User: Which surface of the Holliday junction resolvase RecU does this minibinder cover?

Target: MTNREQEALRRSYRGKVSRCQGAFFEQMISAACNLYRERQIADIEKTPEPMQPTKDLGGGKFIAHYTGKGQADYKGFLWGGRAVNFEAKYTDSGKMMQDRVTKDQTERLERAQQYGGVAFVLCSFGSVAFYRIPWVVWRDMKGNFGRKYIMPADVEQYRVKIGAPGVPLFLEGLEAQSIEREEHS

Starting binder: MIVVRDEGAGISMEFDPETGELRVRAKIESEDDIEALFRLQWQLLQQASESEAIQALMERFSEWLRRLVE

Modelled complex:
């Protein structure tokens, strides 16, 4: 195998590692959402990314493009009705830029925060570690961290525990408020 | 001893919760083998989720794999 072929193979493997890490990031979040629903703690859904055909090739085949700029959002309710809205952001570079949350996503999270809901950004930096960063912290990233990006060391206090069965427990600490409201009815 | 394996790829991971030791046996010959490693990583997390040691090891394994292919 030539040096050129070895380098191409390493590049191919680097790409596969990055895609796998991103895929399992999303799968672990989905599994956690399913678990919360099964345990009647929260009912959270991922909004599918929209696509529209740009050219009809006939026979049910299309050239298509994304109609929106952002990735899919997660939204739903805690038991008791309190709204939950969050964005899931993955990077394999060790730095997470503030602008990874788009203008549209920012508007949605800001509205959720203003109405008294739970709003946050759920992050991973290319491993199985997850961080739940409150929206009020994320939106003032410069003020809180001195930069318009974060690294794992900046957000260690927001680390999410991995619980049984191997899912990120990103709602830990939020569940008790919903339970107390039910007891008064 | 917790063991997860992918017989099609000839890949396995063995975690001993008593000693905290993780052993990974893999021969990476394709991108499919890389995907199998990530599947086994999550299966191991699912079976050993009460162990803080496995969570730290899986974080380090993810970092190690990235560096290996750089």
């Amino acid at each position: 195998m030539t040096n050129r072929e070895q380098e191409a193979l390493r590049r191919s493997y680097r790409g596969k590692v990055s895609r796998c890490q991103g895929a399992f990031f999303e799968q672990m979040i989905s599994a956690a959402c399913n678990l919360y629903r099964e345990r009647q703690i929260a009912d959270i859904e991922k909004t599918p990314e929209p696509m529209q055909p740009t050219k009809d090739l006939g026979g049910g085949k299309f050239i298509a493009h994304y109609t929106g700029k952002g990735q899919a959002d997660y939204k739903g309710f805690l038991w008791g009705g309190r709204a939950v809205n969050f964005e899931a952001k993955y990077t394999d570079s060790g730095k997470m830029m503030q602008d990874r949350v788009t203008k549209d996503q920012t508007e949605r999270l800001e509205r959720a925060q203003q109405y008294g809901g739970v709003a946050f950004v759920l992050c991973s930096f290319g491993s199985v570690a997850f961080y739940r960063i409150p929206w009020v912290v994320w939106r003032d990233m410069k003020g809180n961290f001195g930069r318009k990006y974060i690294m794992p060391a900046d957000v260690e206090q927001y680390r999410v525990k991995i619980g049984a069965p191997g899912v990120p427990l990103f709602l830990e600490g939020l569940e008790a408020q919903s339970i107390e409201r039910e007891e008064h009815s | 001893m917790i063991v997860v394996r992918d017989e099609g790829a000839g890949i396995s991971m063995e975690f001993d919760p008593e000693t905290g030791e993780l052993r990974v046996r893999a021969k990476i010959e394709s991108e499919d083998d890389i995907e199998a490693l990530f599947r086994l990583q999550w299966q191991l997390l699912q079976q050993a989720s009460e162990s803080e040691a496995i969570q730290a090891l899986m974080e380090r394994f993810s970092e190690w794999l990235r560096r290996l292919v750089e």

Reply: It covers a helical stretch of the target that includes Tyr13, Val17 and Phe24, plus loops around Ser127 and Ile162. Every structure and outcome here is computed, with no binding measurements behind it.

User: What happens with E31R and E59L?

Reply: Predicted affinity falls sharply. The binder's Glu31 and Glu59 normally form salt bridges with the target's Arg19 and Arg159. This candidate has no reliable pose, but it plausibly suffers from losing both acids and bringing a positive charge near Arg19.

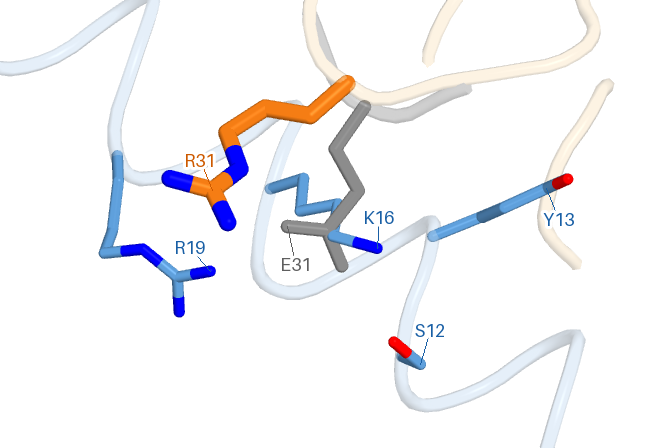
E31R near the target's Ser12, Tyr13, Lys16 and Arg19, with the old side chain gray, the new one orange and target residues blue. The close-ups each come from a single predicted structure, whose polar contacts are dashed; the text follows the consensus of the predictions, so the two can differ.

User: And I34W, V69S and E70D?

Reply: They are expected to hurt badly, and the binder cannot be placed with confidence. Its Ile34 and Val69 originally rest against the target's Tyr13 and Val17, while Glu70 only grazes the surface. Tryptophan may crowd this patch, and serine offers less nonpolar surface.

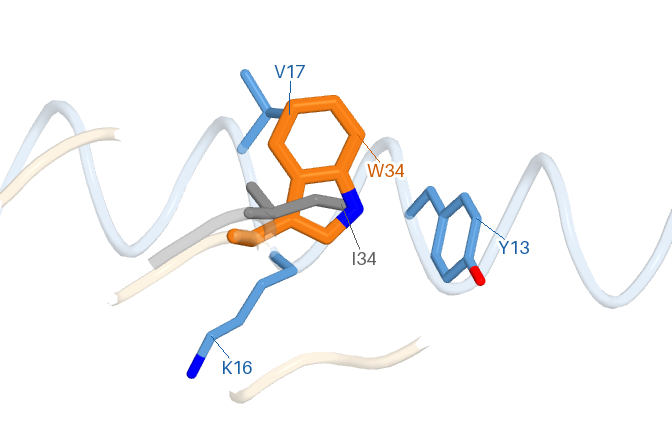
I34W, overlaid on the parent's pose, beside the target's Tyr13, Lys16 and Val17.

User: What about M58L with R66M?

Reply: The pair is predicted to be beneficial and becomes the parent sequence. Binder position 58 just brushes the target's Val128 either way. At 66, arginine's contacts with the target's Gln21 and Gly126 backbone give way to methionine packing on Val17. A nonpolar chain may suit that neighbor, though neither mutation is tested alone.

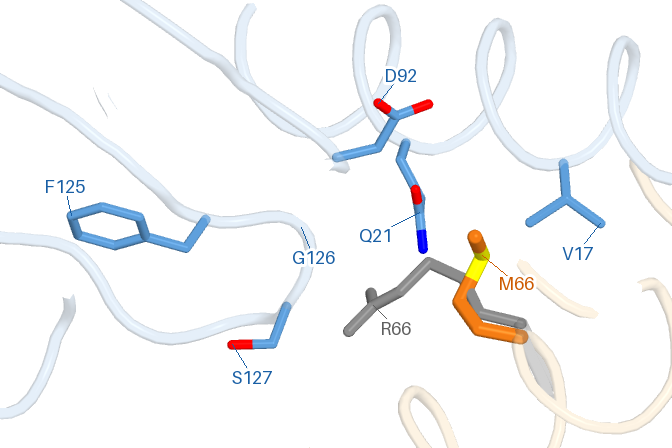
R66M among the target's Val17, Gln21, Gly126 and Ser127.

User: How do S30P, F38Y and L65H fare?

Reply: They are predicted to be strongly deleterious, leaving no dependable pose. In the parent, binder Ser30 makes a backbone hydrogen bond to the target's Tyr13, and Phe38 and Leu65 both touch its Val17. Proline constrains the loop, while the other mutations put polar groups into nonpolar packing. Any could be responsible.

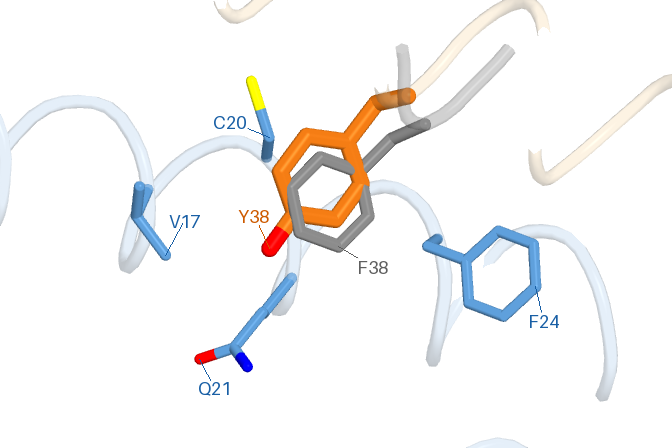
F38Y with the target's Val17, Cys20, Gln21 and Phe24.

User: What do L37A, Q47R and S62D do?

Reply: Predicted affinity rises, so all three carry forward. Binder positions 37 and 47 make no lasting target contact. Where Ser62 simply leans on the target's Ser127, Asp62 hydrogen-bonds to that residue's side chain and backbone and reaches Val128. The carboxylate is a plausible contributor, but the binder's first helix also changes contacts, gaining some on the target's Phe24 and losing others.

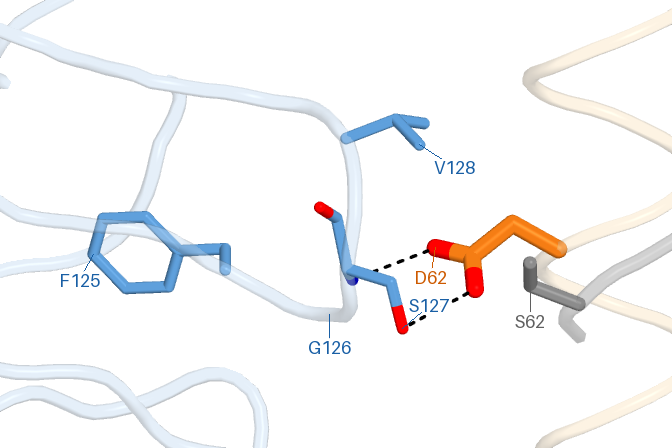
S62D beside the target's loop from Phe125 to Val128.

User: And Q41R, L45D and A48S?

Reply: These are expected to hurt greatly, and no clear pose emerges. The parent's Gln41 and Leu45 sit on the target's Phe24, with Leu45 also against Met28, while Ala48 skims Ile162. Burying charges on such an oily surface is probably costly.

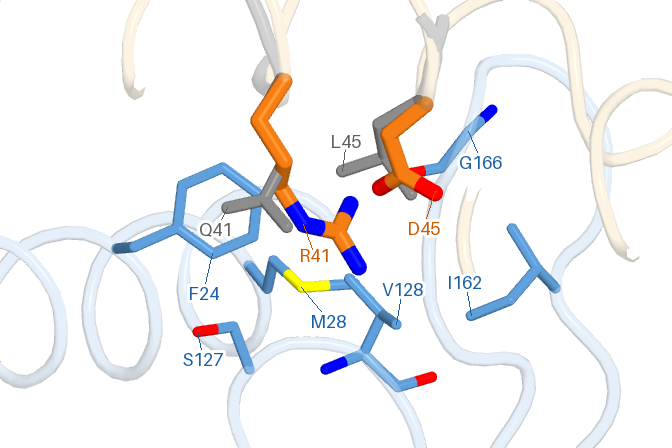
L45D and Q41R, overlaid on the parent's pose, near the target's Phe24 and Met28.

User: What about I28L with E59Q?

Reply: Predicted affinity falls. Binder Leu28 gains packing and a backbone hydrogen bond at the target's Tyr13, but neutral Gln59 cannot keep the salt bridge to Arg159. That loss, or binder Val69 slipping off Tyr13 and Arg14, may outweigh the gain.

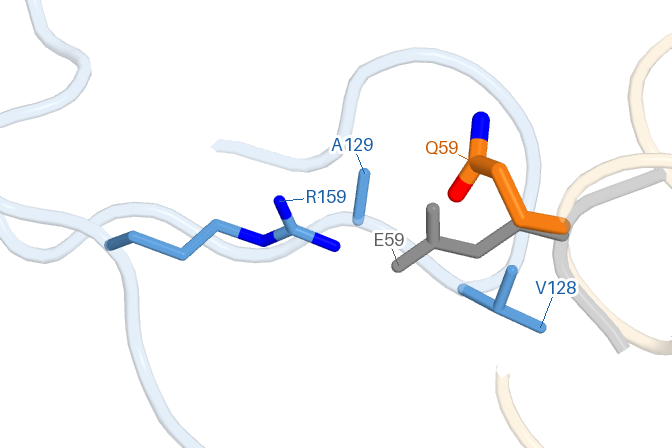
E59Q near the target's Val128, Ala129 and Arg159.

User: How about E31D, I34S and D62N?

Reply: The combination is predicted to be highly deleterious, with the pose uncertain. Aspartate at binder position 31 keeps the charge but may fall short of the target's Arg19. Serine at 34 removes bulk that covers Tyr13 and Val17, and asparagine at 62 neutralizes the group bonding to Ser127. Their effects cannot be separated.

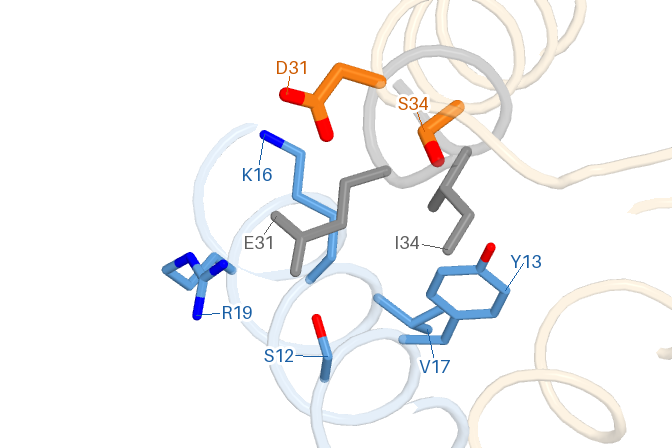
I34S and E31D, overlaid on the parent's pose, by the target's Tyr13, Lys16, Val17 and Arg19.

User: What follows from E29H and E31Q?

Reply: Predicted affinity drops steeply. Binder His29 keeps the backbone hydrogen bond to the target's Tyr13. Gln31 still bonds to the target's Ser12 and lies against Tyr13 and Lys16, but the Arg19 salt bridge disappears. This suggests that charge matters at 31, although binder Met66 also loses contact with the target's Gln21.

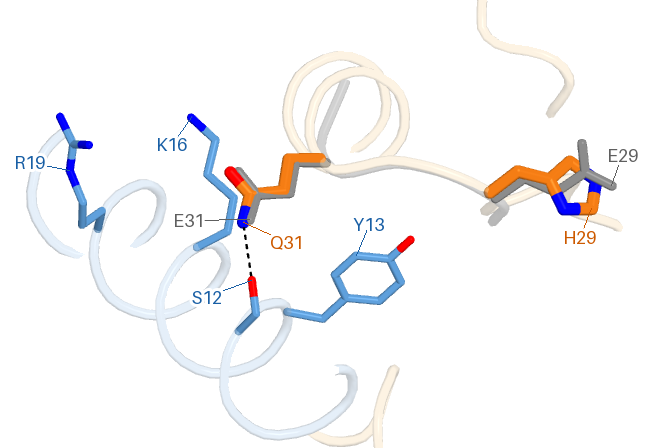
E31Q and E29H with the target's Ser12, Tyr13, Lys16 and Arg19.

User: And W42F with E59L?

Reply: They are expected to hurt. The binder's Trp42 spans the target's Phe24, Gln27 and Met28, whereas the smaller phenylalanine misses Met28. Leu59 gives up the Arg159 salt bridge for a glancing touch on Val128 and Ala129. New packing by binder Gln41 and Leu45 apparently does not compensate.

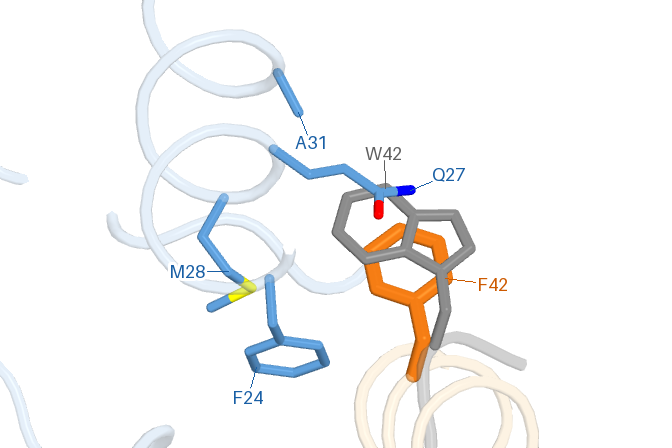
W42F against the target's Phe24, Gln27, Met28 and Ala31.

User: What do E29K and F38A do?

Reply: They bring a large fall in predicted affinity. Binder Lys29 preserves the backbone bond to the target's Tyr13. Phe38, however, reaches the target's Val17, Cys20, Gln21 and Phe24, and alanine retains only Cys20. Binder Gln41 and Leu45 also leave Phe24, so poorer coverage of this helix is a likely cause.

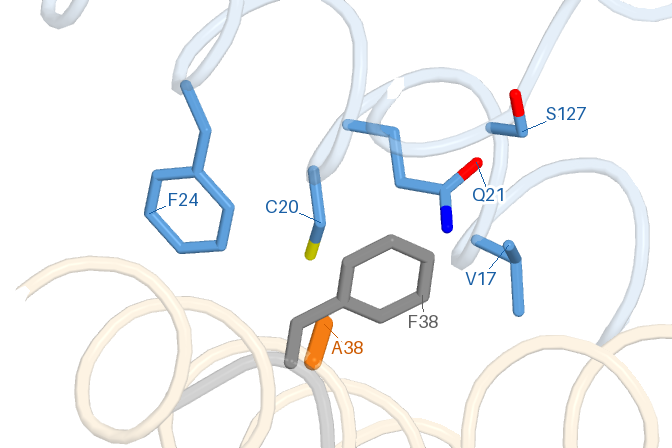
F38A with the target's Val17, Cys20, Gln21 and Phe24.

User: What about F38L with L45A?

Reply: This candidate is predicted to be strongly deleterious. Binder Leu38 keeps much of the ring's packing but misses the target's Gln21. Ala45 touches Val128 instead of the target's Phe24, Met28 and Gly166. Both side chains stay nonpolar, which suggests that size and shape matter too.

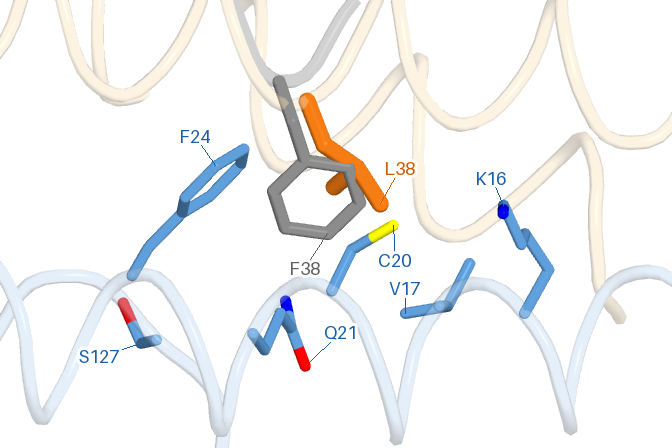
F38L near the target's Val17, Cys20, Gln21 and Phe24.

User: And I28L with I34Q?

Reply: They are expected to hurt severely, with no trustworthy pose. Binder Leu28 appears earlier in a candidate that retains its pose, so suspicion falls on Gln34. It puts a polar amide where isoleucine fits against the target's Tyr13, Lys16 and Val17.

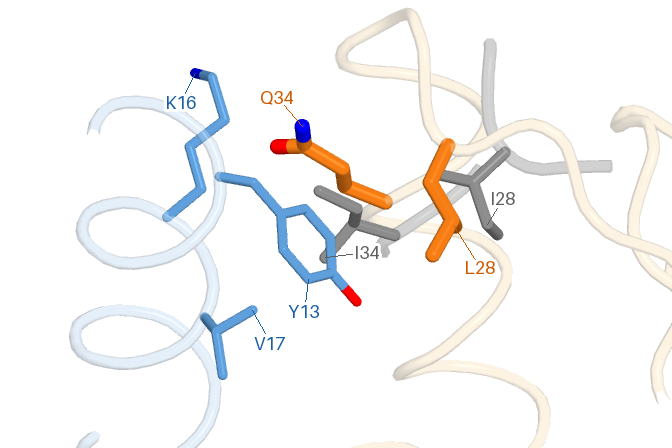
I34Q and I28L by the target's Tyr13, Lys16 and Val17.

User: How do S12T and Q41F fare?

Reply: They are expected to help, and this candidate becomes the parent sequence. Binder position 12, in a strand, has no stable target contact before or after. Phe41 lies on the target's Phe24 as glutamine does, but an aromatic partner may suit that ring better. Other contacts shift too, with binder Trp42 reaching the target's Ala31 and Phe38 leaving Val17, so the cause is uncertain.

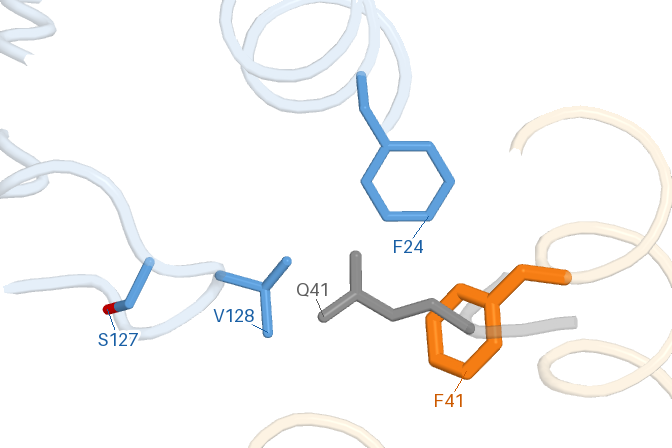
Q41F beside the target's Phe24, Ser127 and Val128.

User: What about F38T and I54V?

Reply: Predicted affinity declines. Binder Val54 extends its contact from the target's Ile162 to Ala164, Pro165 and Gly166. Yet the small, polar Thr38 keeps only Cys20, abandoning the target's Gln21 and Phe24, which probably costs more.

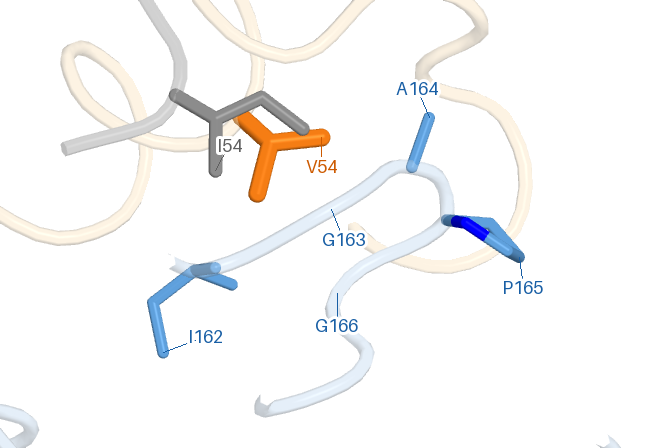
I54V along the target's loop from Ile162 to Gly166.

User: And I11V, E29P and W64F?

Reply: The set is predicted to be very deleterious. Binder positions 11 and 64 have no persistent target contact, though they could affect folding. Pro29 loses the backbone hydrogen bond to the target's Tyr13, and binder Ile28 and Ser30 lose their hold on it too. Proline has no amide hydrogen and restricts the backbone, so it may distort this loop.

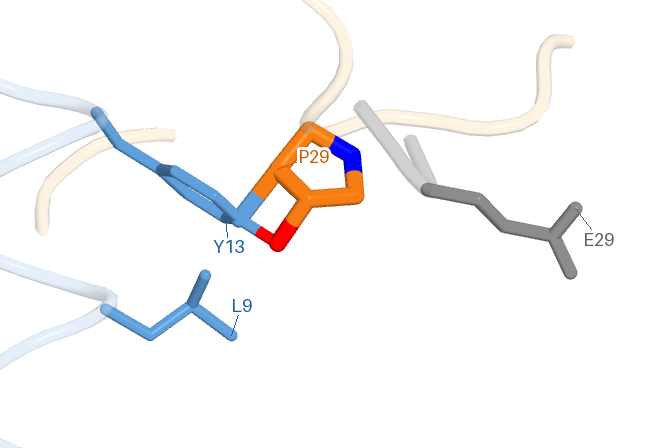
E29P near the target's Leu9 and Tyr13.

User: Which design comes out best overall?

Reply: The one carrying S12T, L37A, Q41F, Q47R, M58L, S62D and R66M. Its predicted affinity is far above the starting binder's, and its interface is modelled with confidence.

Final binder: MIVVRDEGAGITMEFDPETGELRVRAKIESEDDIEAAFRLFWQLLQRASESEAIQALLERFDEWLMRLVE

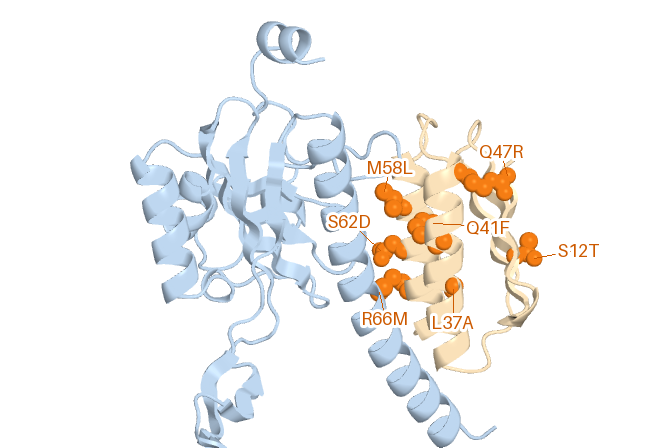
The final complex, with the target pale blue, the binder pale orange and side chains changed from the start as orange spheres.

User: What does this target want from a binder?

Reply: The predictions favor a nonpolar core with acidic side chains around it. Binder Ile34, Leu65 and Val69 cover the target's Val17 region, while Phe38, Phe41, Trp42 and Leu45 cover the stretch from Cys20 to Ala31. Glutamates at binder positions 31 and 59 pair with the target's Arg19 and Arg159, Asp62 sits by Ser127, and the backbone at 29 and 30 bonds to Tyr13.

Because mutations come in groups, individual preferences remain inferences. The predictions argue against proline at binder positions 29 and 30, replacing either of those glutamates, and smaller or charged side chains in the core. They especially favor keeping Ile34 and Phe38, since every candidate that changes either, even to something larger, is expected to bind more weakly.